Interviewer: The target is a RelE/ParE family toxin from a type II toxin-antitoxin system of Alphaproteobacteria. Its sequence is: MKRTVRLTQTARRDLLRLEDFLAEKSPEAANRAMNALSGALLSLGEHAERGRPAQEPGLRQINVPFGNSGYVIRYRIGPSAVVVTRVKHARER

The starting design is a 72-residue minibinder: MSEEERKEVKRKEILRAAMEVVMTDEDEGKLQGALAILKLATAGKLDESIAALEKLARDNPKLQELVKKVKQ

Co-folded model of the target and the binder:
């Protein structure tokens, strides 16, 4: 089933924070990480049910491999949209 | 600079601009347009990604400048 992908303000701020953190160390790595995250975000429009249940009821998450660790995208599935609520580094709480 | 290298520079600029829209623009239509551009550019479909960028840029002067650059 095909769904529109939306991001909450918190998820957008998460992306900015992750980009800023990595860009301070390596602008090239920041660009590559954002490319990996964009691919994962796009996949949720068609394959959102592939994510694992998150701790919060009704939420799911997918892992996005990058380097030695990666990221987690947390989202909920609605009737016509997938709403991304958080994006965090895999080792963040 | 070779043709292949020039295309890669264009692709990277388009990816950066589209991701910036994803991170900063609250408009849902702009978000979907940016995601489509990311998909096309990541797949190496440069001409198609430029066409999608043109549509997104219709009311964005910063993106209009990028369109001019990548079409040269």

Where does it sit?

Designer: Two binder helices and their connecting loop cover a target strand, Thr4 to Leu7, and helical surfaces that include Arg12, Leu15, Met34 and Leu42. All the complexes are computed models, so the outcomes are predictions, not measurements.

Interviewer: The starting design is our incumbent, the one to beat. What does changing its leucine 35 to lysine do?

Designer: Predicted binding is weaker. Leu35, on the binder's second helix, rests against the target's Val5 and Leu42, while the variant has no reliable placement. A charge is probably unwelcome between those nonpolar groups.

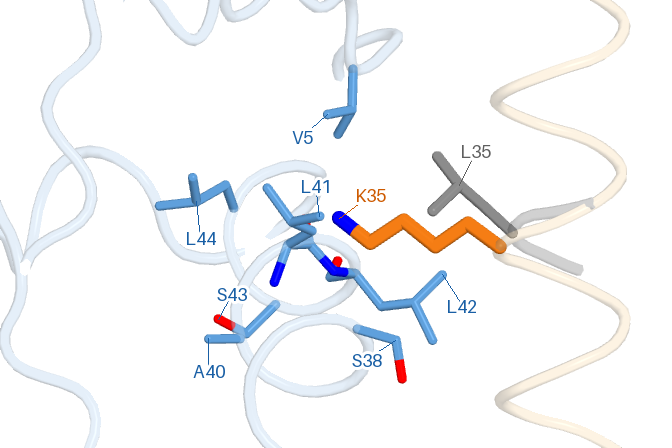
Leucine 35 to lysine, with the old side chain gray, the new one orange, and target residues, including Val5 and Leu42, blue. Here and below, any dashes link polar atoms that lie close in one sampled model; a bond that most other predictions lack is treated as absent in the text.

Interviewer: And methionine 19 to isoleucine?

Designer: That weakens predicted binding. From the first helix, Met19 reaches the target's Leu15 and Met34. Isoleucine leaves the docking uncertain, perhaps because its shorter, branched side chain cannot follow the same path.

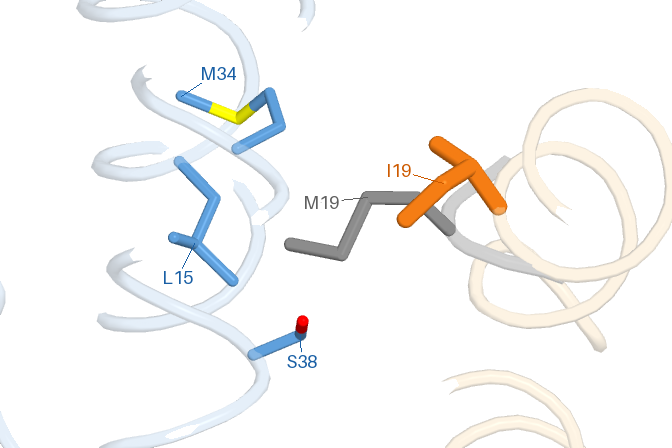
Methionine 19 to isoleucine, near target Leu15, Met34 and Ser38.

Interviewer: What about valine 22 to tryptophan?

Designer: Binding is predicted to be weaker. Val22, late in the first helix, hydrogen-bonds through its backbone to the target's Arg12. No dependable arrangement emerges with tryptophan, whose large ring may prevent that close approach.

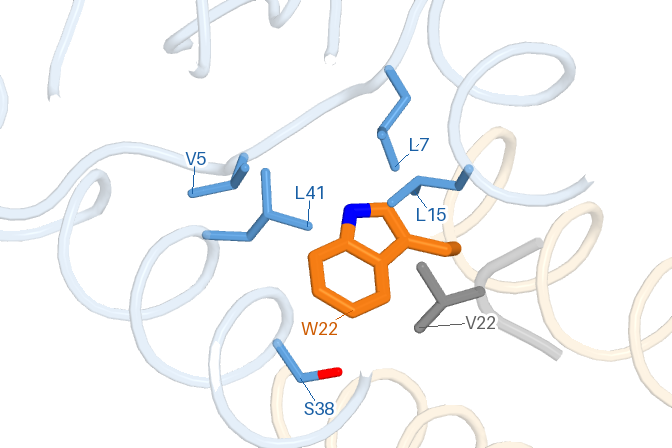
Valine 22 to tryptophan, near target Leu7, Leu15 and Leu41.

Interviewer: In the loop, glutamate 26 to leucine?

Designer: The prediction is weaker binding. Glu26 hydrogen-bonds to the target's Gln9, which a leucine side chain cannot do. Where this variant sits is unclear, so the cause remains open.

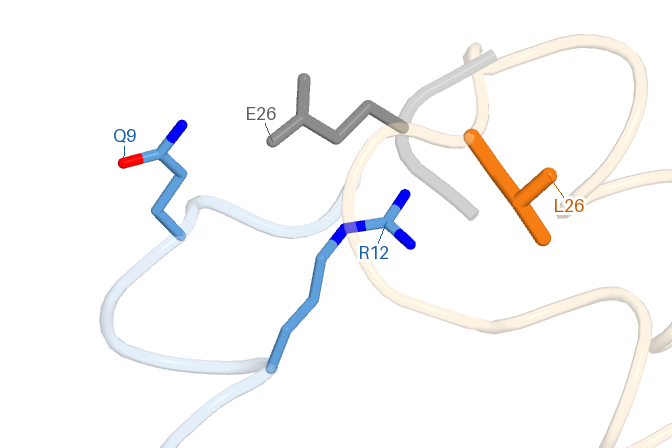
Glutamate 26 to leucine, beside target Gln9 and Arg12.

Interviewer: How does glutamate 28 to phenylalanine fare?

Designer: It gives weaker predicted binding. Glu28, early in the second helix, lies against the target's Arg6 and forms a salt bridge with it. Removing the negative charge plausibly explains why the variant finds no convincing position.

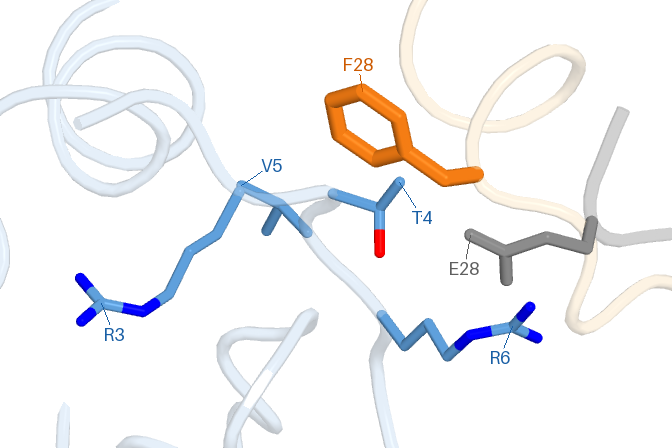
Glutamate 28 to phenylalanine, along target Arg3 to Arg6.

Interviewer: Leucine 38 to serine?

Designer: Predicted binding is about the same, so the incumbent stays. On the second helix, Leu38 touches the target's Ser38, and the new serine hydrogen-bonds to it instead. Binder Leu15 also gains contact with target Asn35, and binder Met19 with target Ser38. These gains may offset the lost packing.

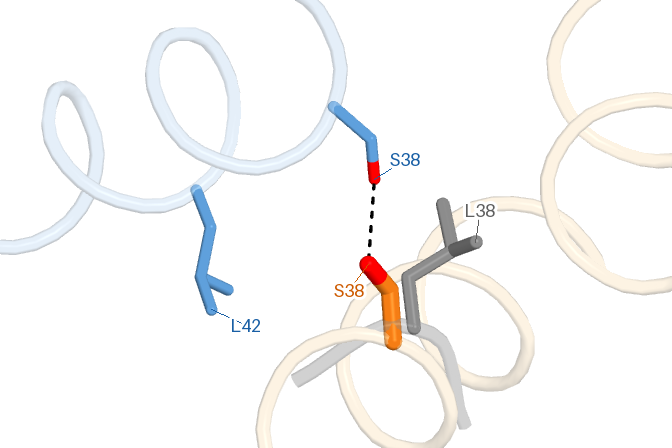
Leucine 38 to serine, opposite target Ser38 and Leu42.

Interviewer: What happens with leucine 35 to valine?

Designer: Modelled binding weakens, and the binder's placement becomes doubtful. Valine is still nonpolar, but may be too short to span the target's Val5 and Leu42 as leucine does.

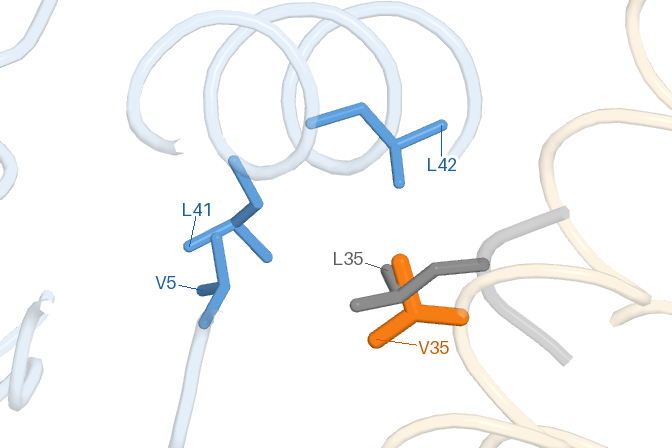
Leucine 35 to valine, near target Val5, Leu41 and Leu42.

Interviewer: And glutamate 26 to valine?

Designer: Predicted binding is essentially unchanged, and glutamate stays. The binder sits differently, with Val26 grazing the target's Val5 and the bond to target Gln9 gone. That bond therefore seems dispensable, and its loss alone cannot explain the leucine result.

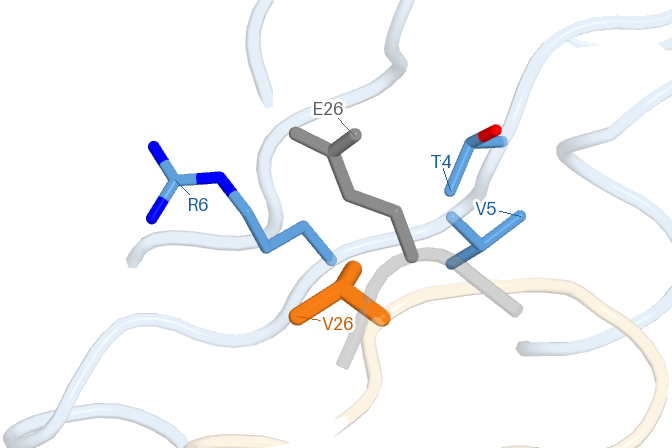
Glutamate 26 to valine, beside target Thr4, Val5 and Arg6.

Interviewer: What does leucine 35 to methionine give?

Designer: Weaker predicted binding, with no trustworthy model of the new contacts. Methionine has reach and is nonpolar, so taken with lysine and valine, it suggests that leucine's particular shape suits the target's Val5 and Leu42.

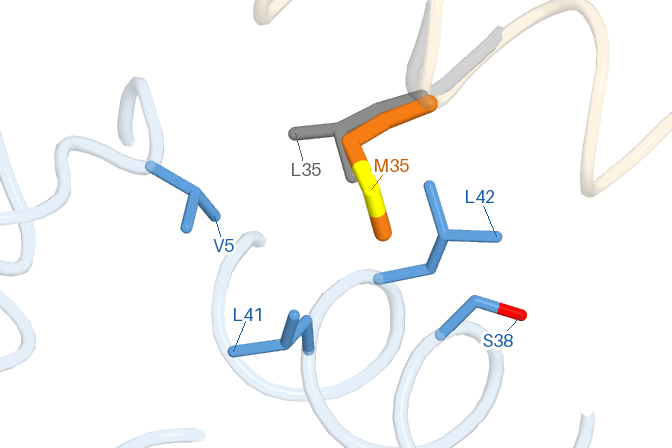
Leucine 35 to methionine, near target Val5, Leu41 and Leu42.

Interviewer: Glutamate 28 to tyrosine?

Designer: Binding comes out weaker in the prediction, and the docking is unresolved. Tyrosine offers a hydroxyl but, like phenylalanine, cannot form the salt bridge to the target's Arg6. Both results point to charge, though ring bulk could also matter.

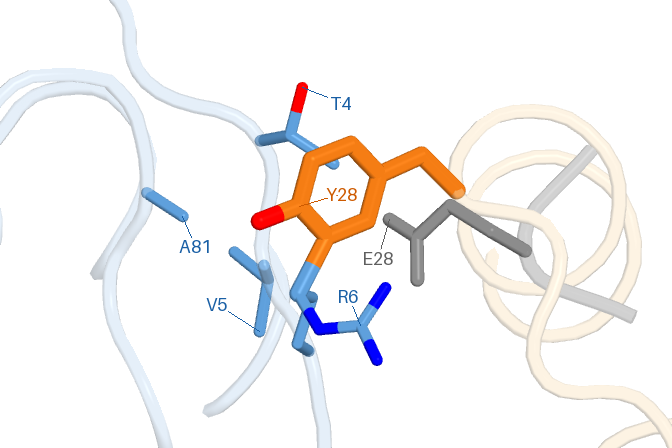
Glutamate 28 to tyrosine, near target Thr4, Val5 and Arg6.

Interviewer: How about glutamine 32 to tyrosine?

Designer: Predicted binding weakens. Gln32, on the second helix, leans on the target's Thr4 and hydrogen-bonds to the backbone of its Val5. The variant cannot be placed with confidence; a slim amide probably fits that strand better than a ring.

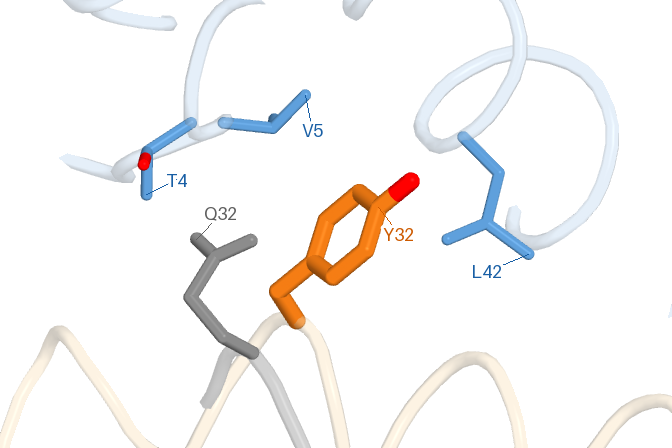
Glutamine 32 to tyrosine, near target Thr4, Val5 and Leu42.

Interviewer: And leucine 31 to isoleucine?

Designer: Predicted binding is stronger, making this the incumbent. This second-helix residue trades contact with the target's Arg6 and Leu7 for its Arg12. Binder Met19 now meets target Ser38, binder Val22 meets target Leu7, and binder Leu38 replaces Leu35 against target Leu42. Moving the side-chain branch seems to let the whole face settle differently.

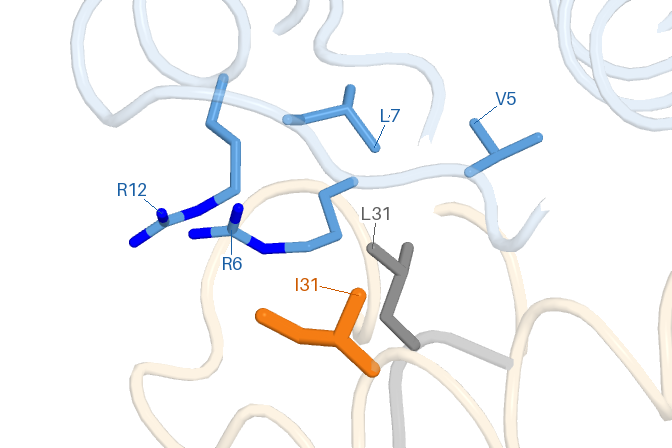
Leucine 31 to isoleucine, among target Arg6, Leu7 and Arg12.

Interviewer: With Ile31 carried forward, what does lysine 12 to glutamine do?

Designer: It makes predicted binding far stronger and is kept. Lys12, on the first helix, has no consistent partner, whereas Gln12 hydrogen-bonds to the target's Asn31 and Asn35. An amide can both donate and accept hydrogen bonds, which likely suits those asparagines. Binder Lys39 also picks up contact with target Leu42.

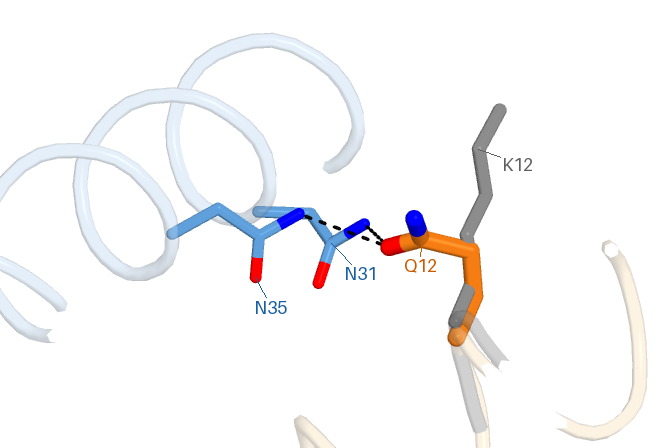
Lysine 12 to glutamine, facing target Asn31 and Asn35.

Interviewer: On that incumbent, aspartate 25 to tyrosine?

Designer: Predicted binding is far weaker. Asp25 bonds to the target's Arg12 through its backbone, and the variant has no well-defined position. Tyrosine has the same backbone atoms, so that contact alone doesn't explain the result. Aspartate may help shape the binder's loop.

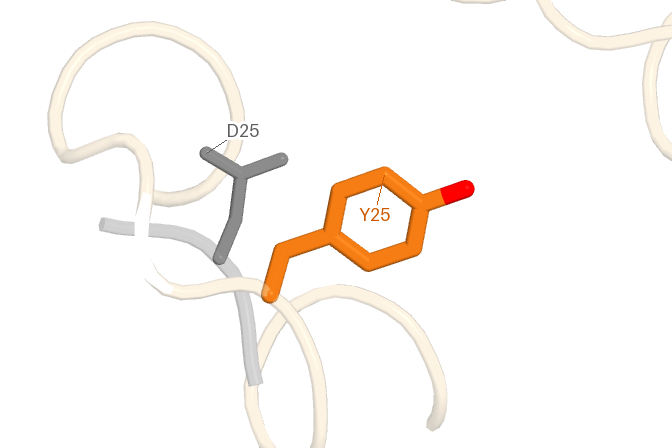
Aspartate 25 to tyrosine, with no target residue close enough to draw.

Interviewer: What about methionine 23 to lysine?

Designer: Much weaker binding is predicted. Like Met23 on the first helix, lysine lies against the target's Leu15 and Leu16, and it adds a salt bridge to target Glu19. Binder Gln32 and Leu35 gain contact with target Thr4 and Val5, respectively, but binder Val22 loses its backbone bond to target Arg12. That loss, and the cost of a charge beside leucines, may outweigh the gains.

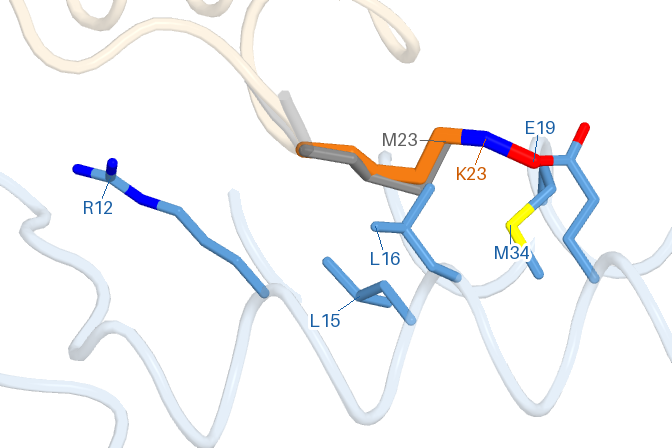
Methionine 23 to lysine, near target Leu15, Leu16 and Glu19.

Interviewer: Next door, threonine 24 to methionine?

Designer: This round yields weaker predicted binding. Either residue, at the end of the first helix, touches the target's Leu16. The longer side chain finds no new partner, and the contacts don't account for the decline.

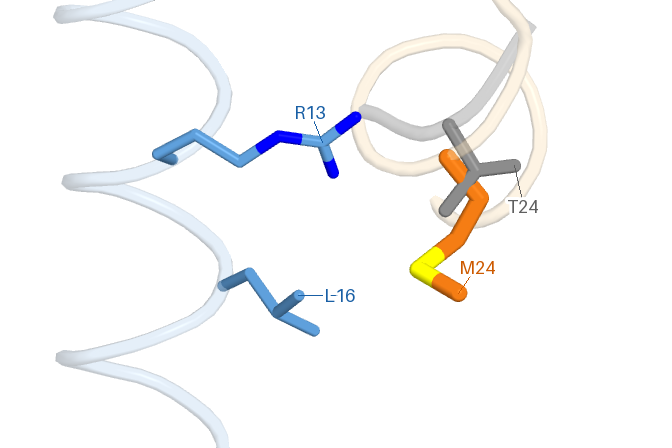
Threonine 24 to methionine, beside target Arg13 and Leu16.

Interviewer: And the binder's leucine 15 to asparagine?

Designer: Predicted binding becomes far weaker. This first-helix leucine only brushes the target's Asn35, and asparagine makes no lasting contact. Binder Gln12 also loses its bonds to target Asn31 and Asn35, and binder Lys39 leaves target Leu42. The leucine may matter by holding other residues in position.

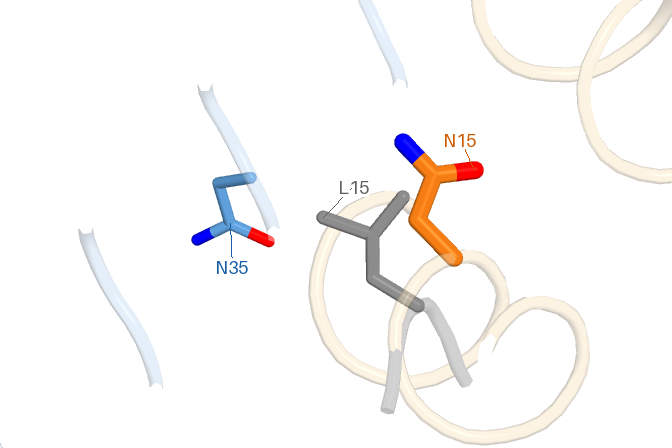
Leucine 15 to asparagine, near target Asn35.

Interviewer: Glutamine 12 to asparagine?

Designer: Computed binding is far weaker. Asn12 just skims the target's Asn35, without glutamine's hydrogen bonds to that residue and Asn31. The amide is the same but the side chain is a carbon shorter, so reach appears decisive.

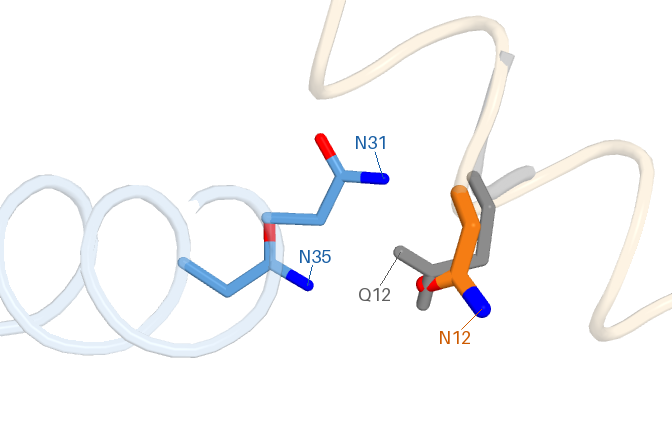
Glutamine 12 to asparagine, facing target Asn31 and Asn35.

Interviewer: What comes of threonine 42 to histidine?

Designer: Stronger predicted binding, and a new incumbent. Thr42, on the second helix, hardly reaches the target's Leu42. His42 nestles against target Asn35, Gly39 and Leu42, hydrogen-bonding to target Ser38 and the Gly39 backbone, although binder Leu38 loses contact with Leu42. Glycine has no side chain, which probably leaves room for the polar ring.

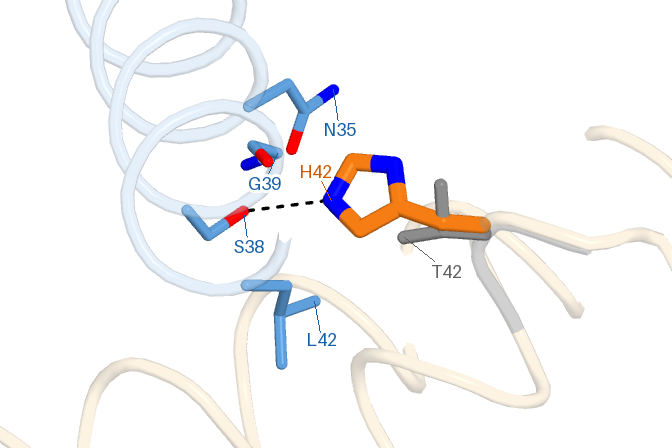
Threonine 42 to histidine, near target Asn35, Ser38, Gly39 and Leu42.

Interviewer: Which design ranks highest overall?

Designer: The one combining leucine 31 to isoleucine, lysine 12 to glutamine and threonine 42 to histidine, with predicted binding far stronger than the start's. Its sequence is: MSEEERKEVKRQEILRAAMEVVMTDEDEGKIQGALAILKLAHAGKLDESIAALEKLARDNPKLQELVKKVKQ

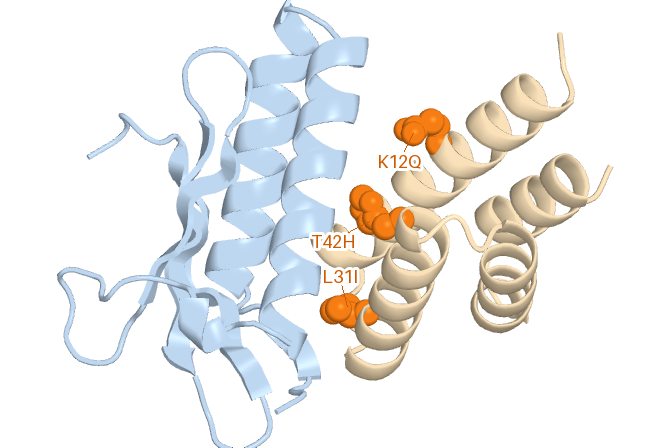
The final complex, with the target pale blue, the binder pale orange, and side chains that differ from the start as orange spheres.

Interviewer: So what does this target want from a binder?

Designer: The predictions favor a nonpolar center with well-placed polar groups around it. In the center, binder Met19, Val22 and Met23 cover the target's Leu7, Leu15, Leu16 and Met34. On one side, binder position 12 needs an amide long enough to reach target Asn35, and position 42 suits a hydrogen-bonding ring over target Ser38 and Gly39. On the other, binder Glu28 pairs with target Arg6, binder Gln32 bonds to the target strand, and the backbones of binder Val22 and Asp25 hold target Arg12.

Within the binder, the models also prefer isoleucine at 31, threonine at 24 and leucine at 15 and 35, while 26 and 38 show some tolerance in the starting design. They disfavor aromatic rings at 22, 25, 28 and 32, isoleucine at 19, and lysine at 23 or 35, even where it adds a salt bridge.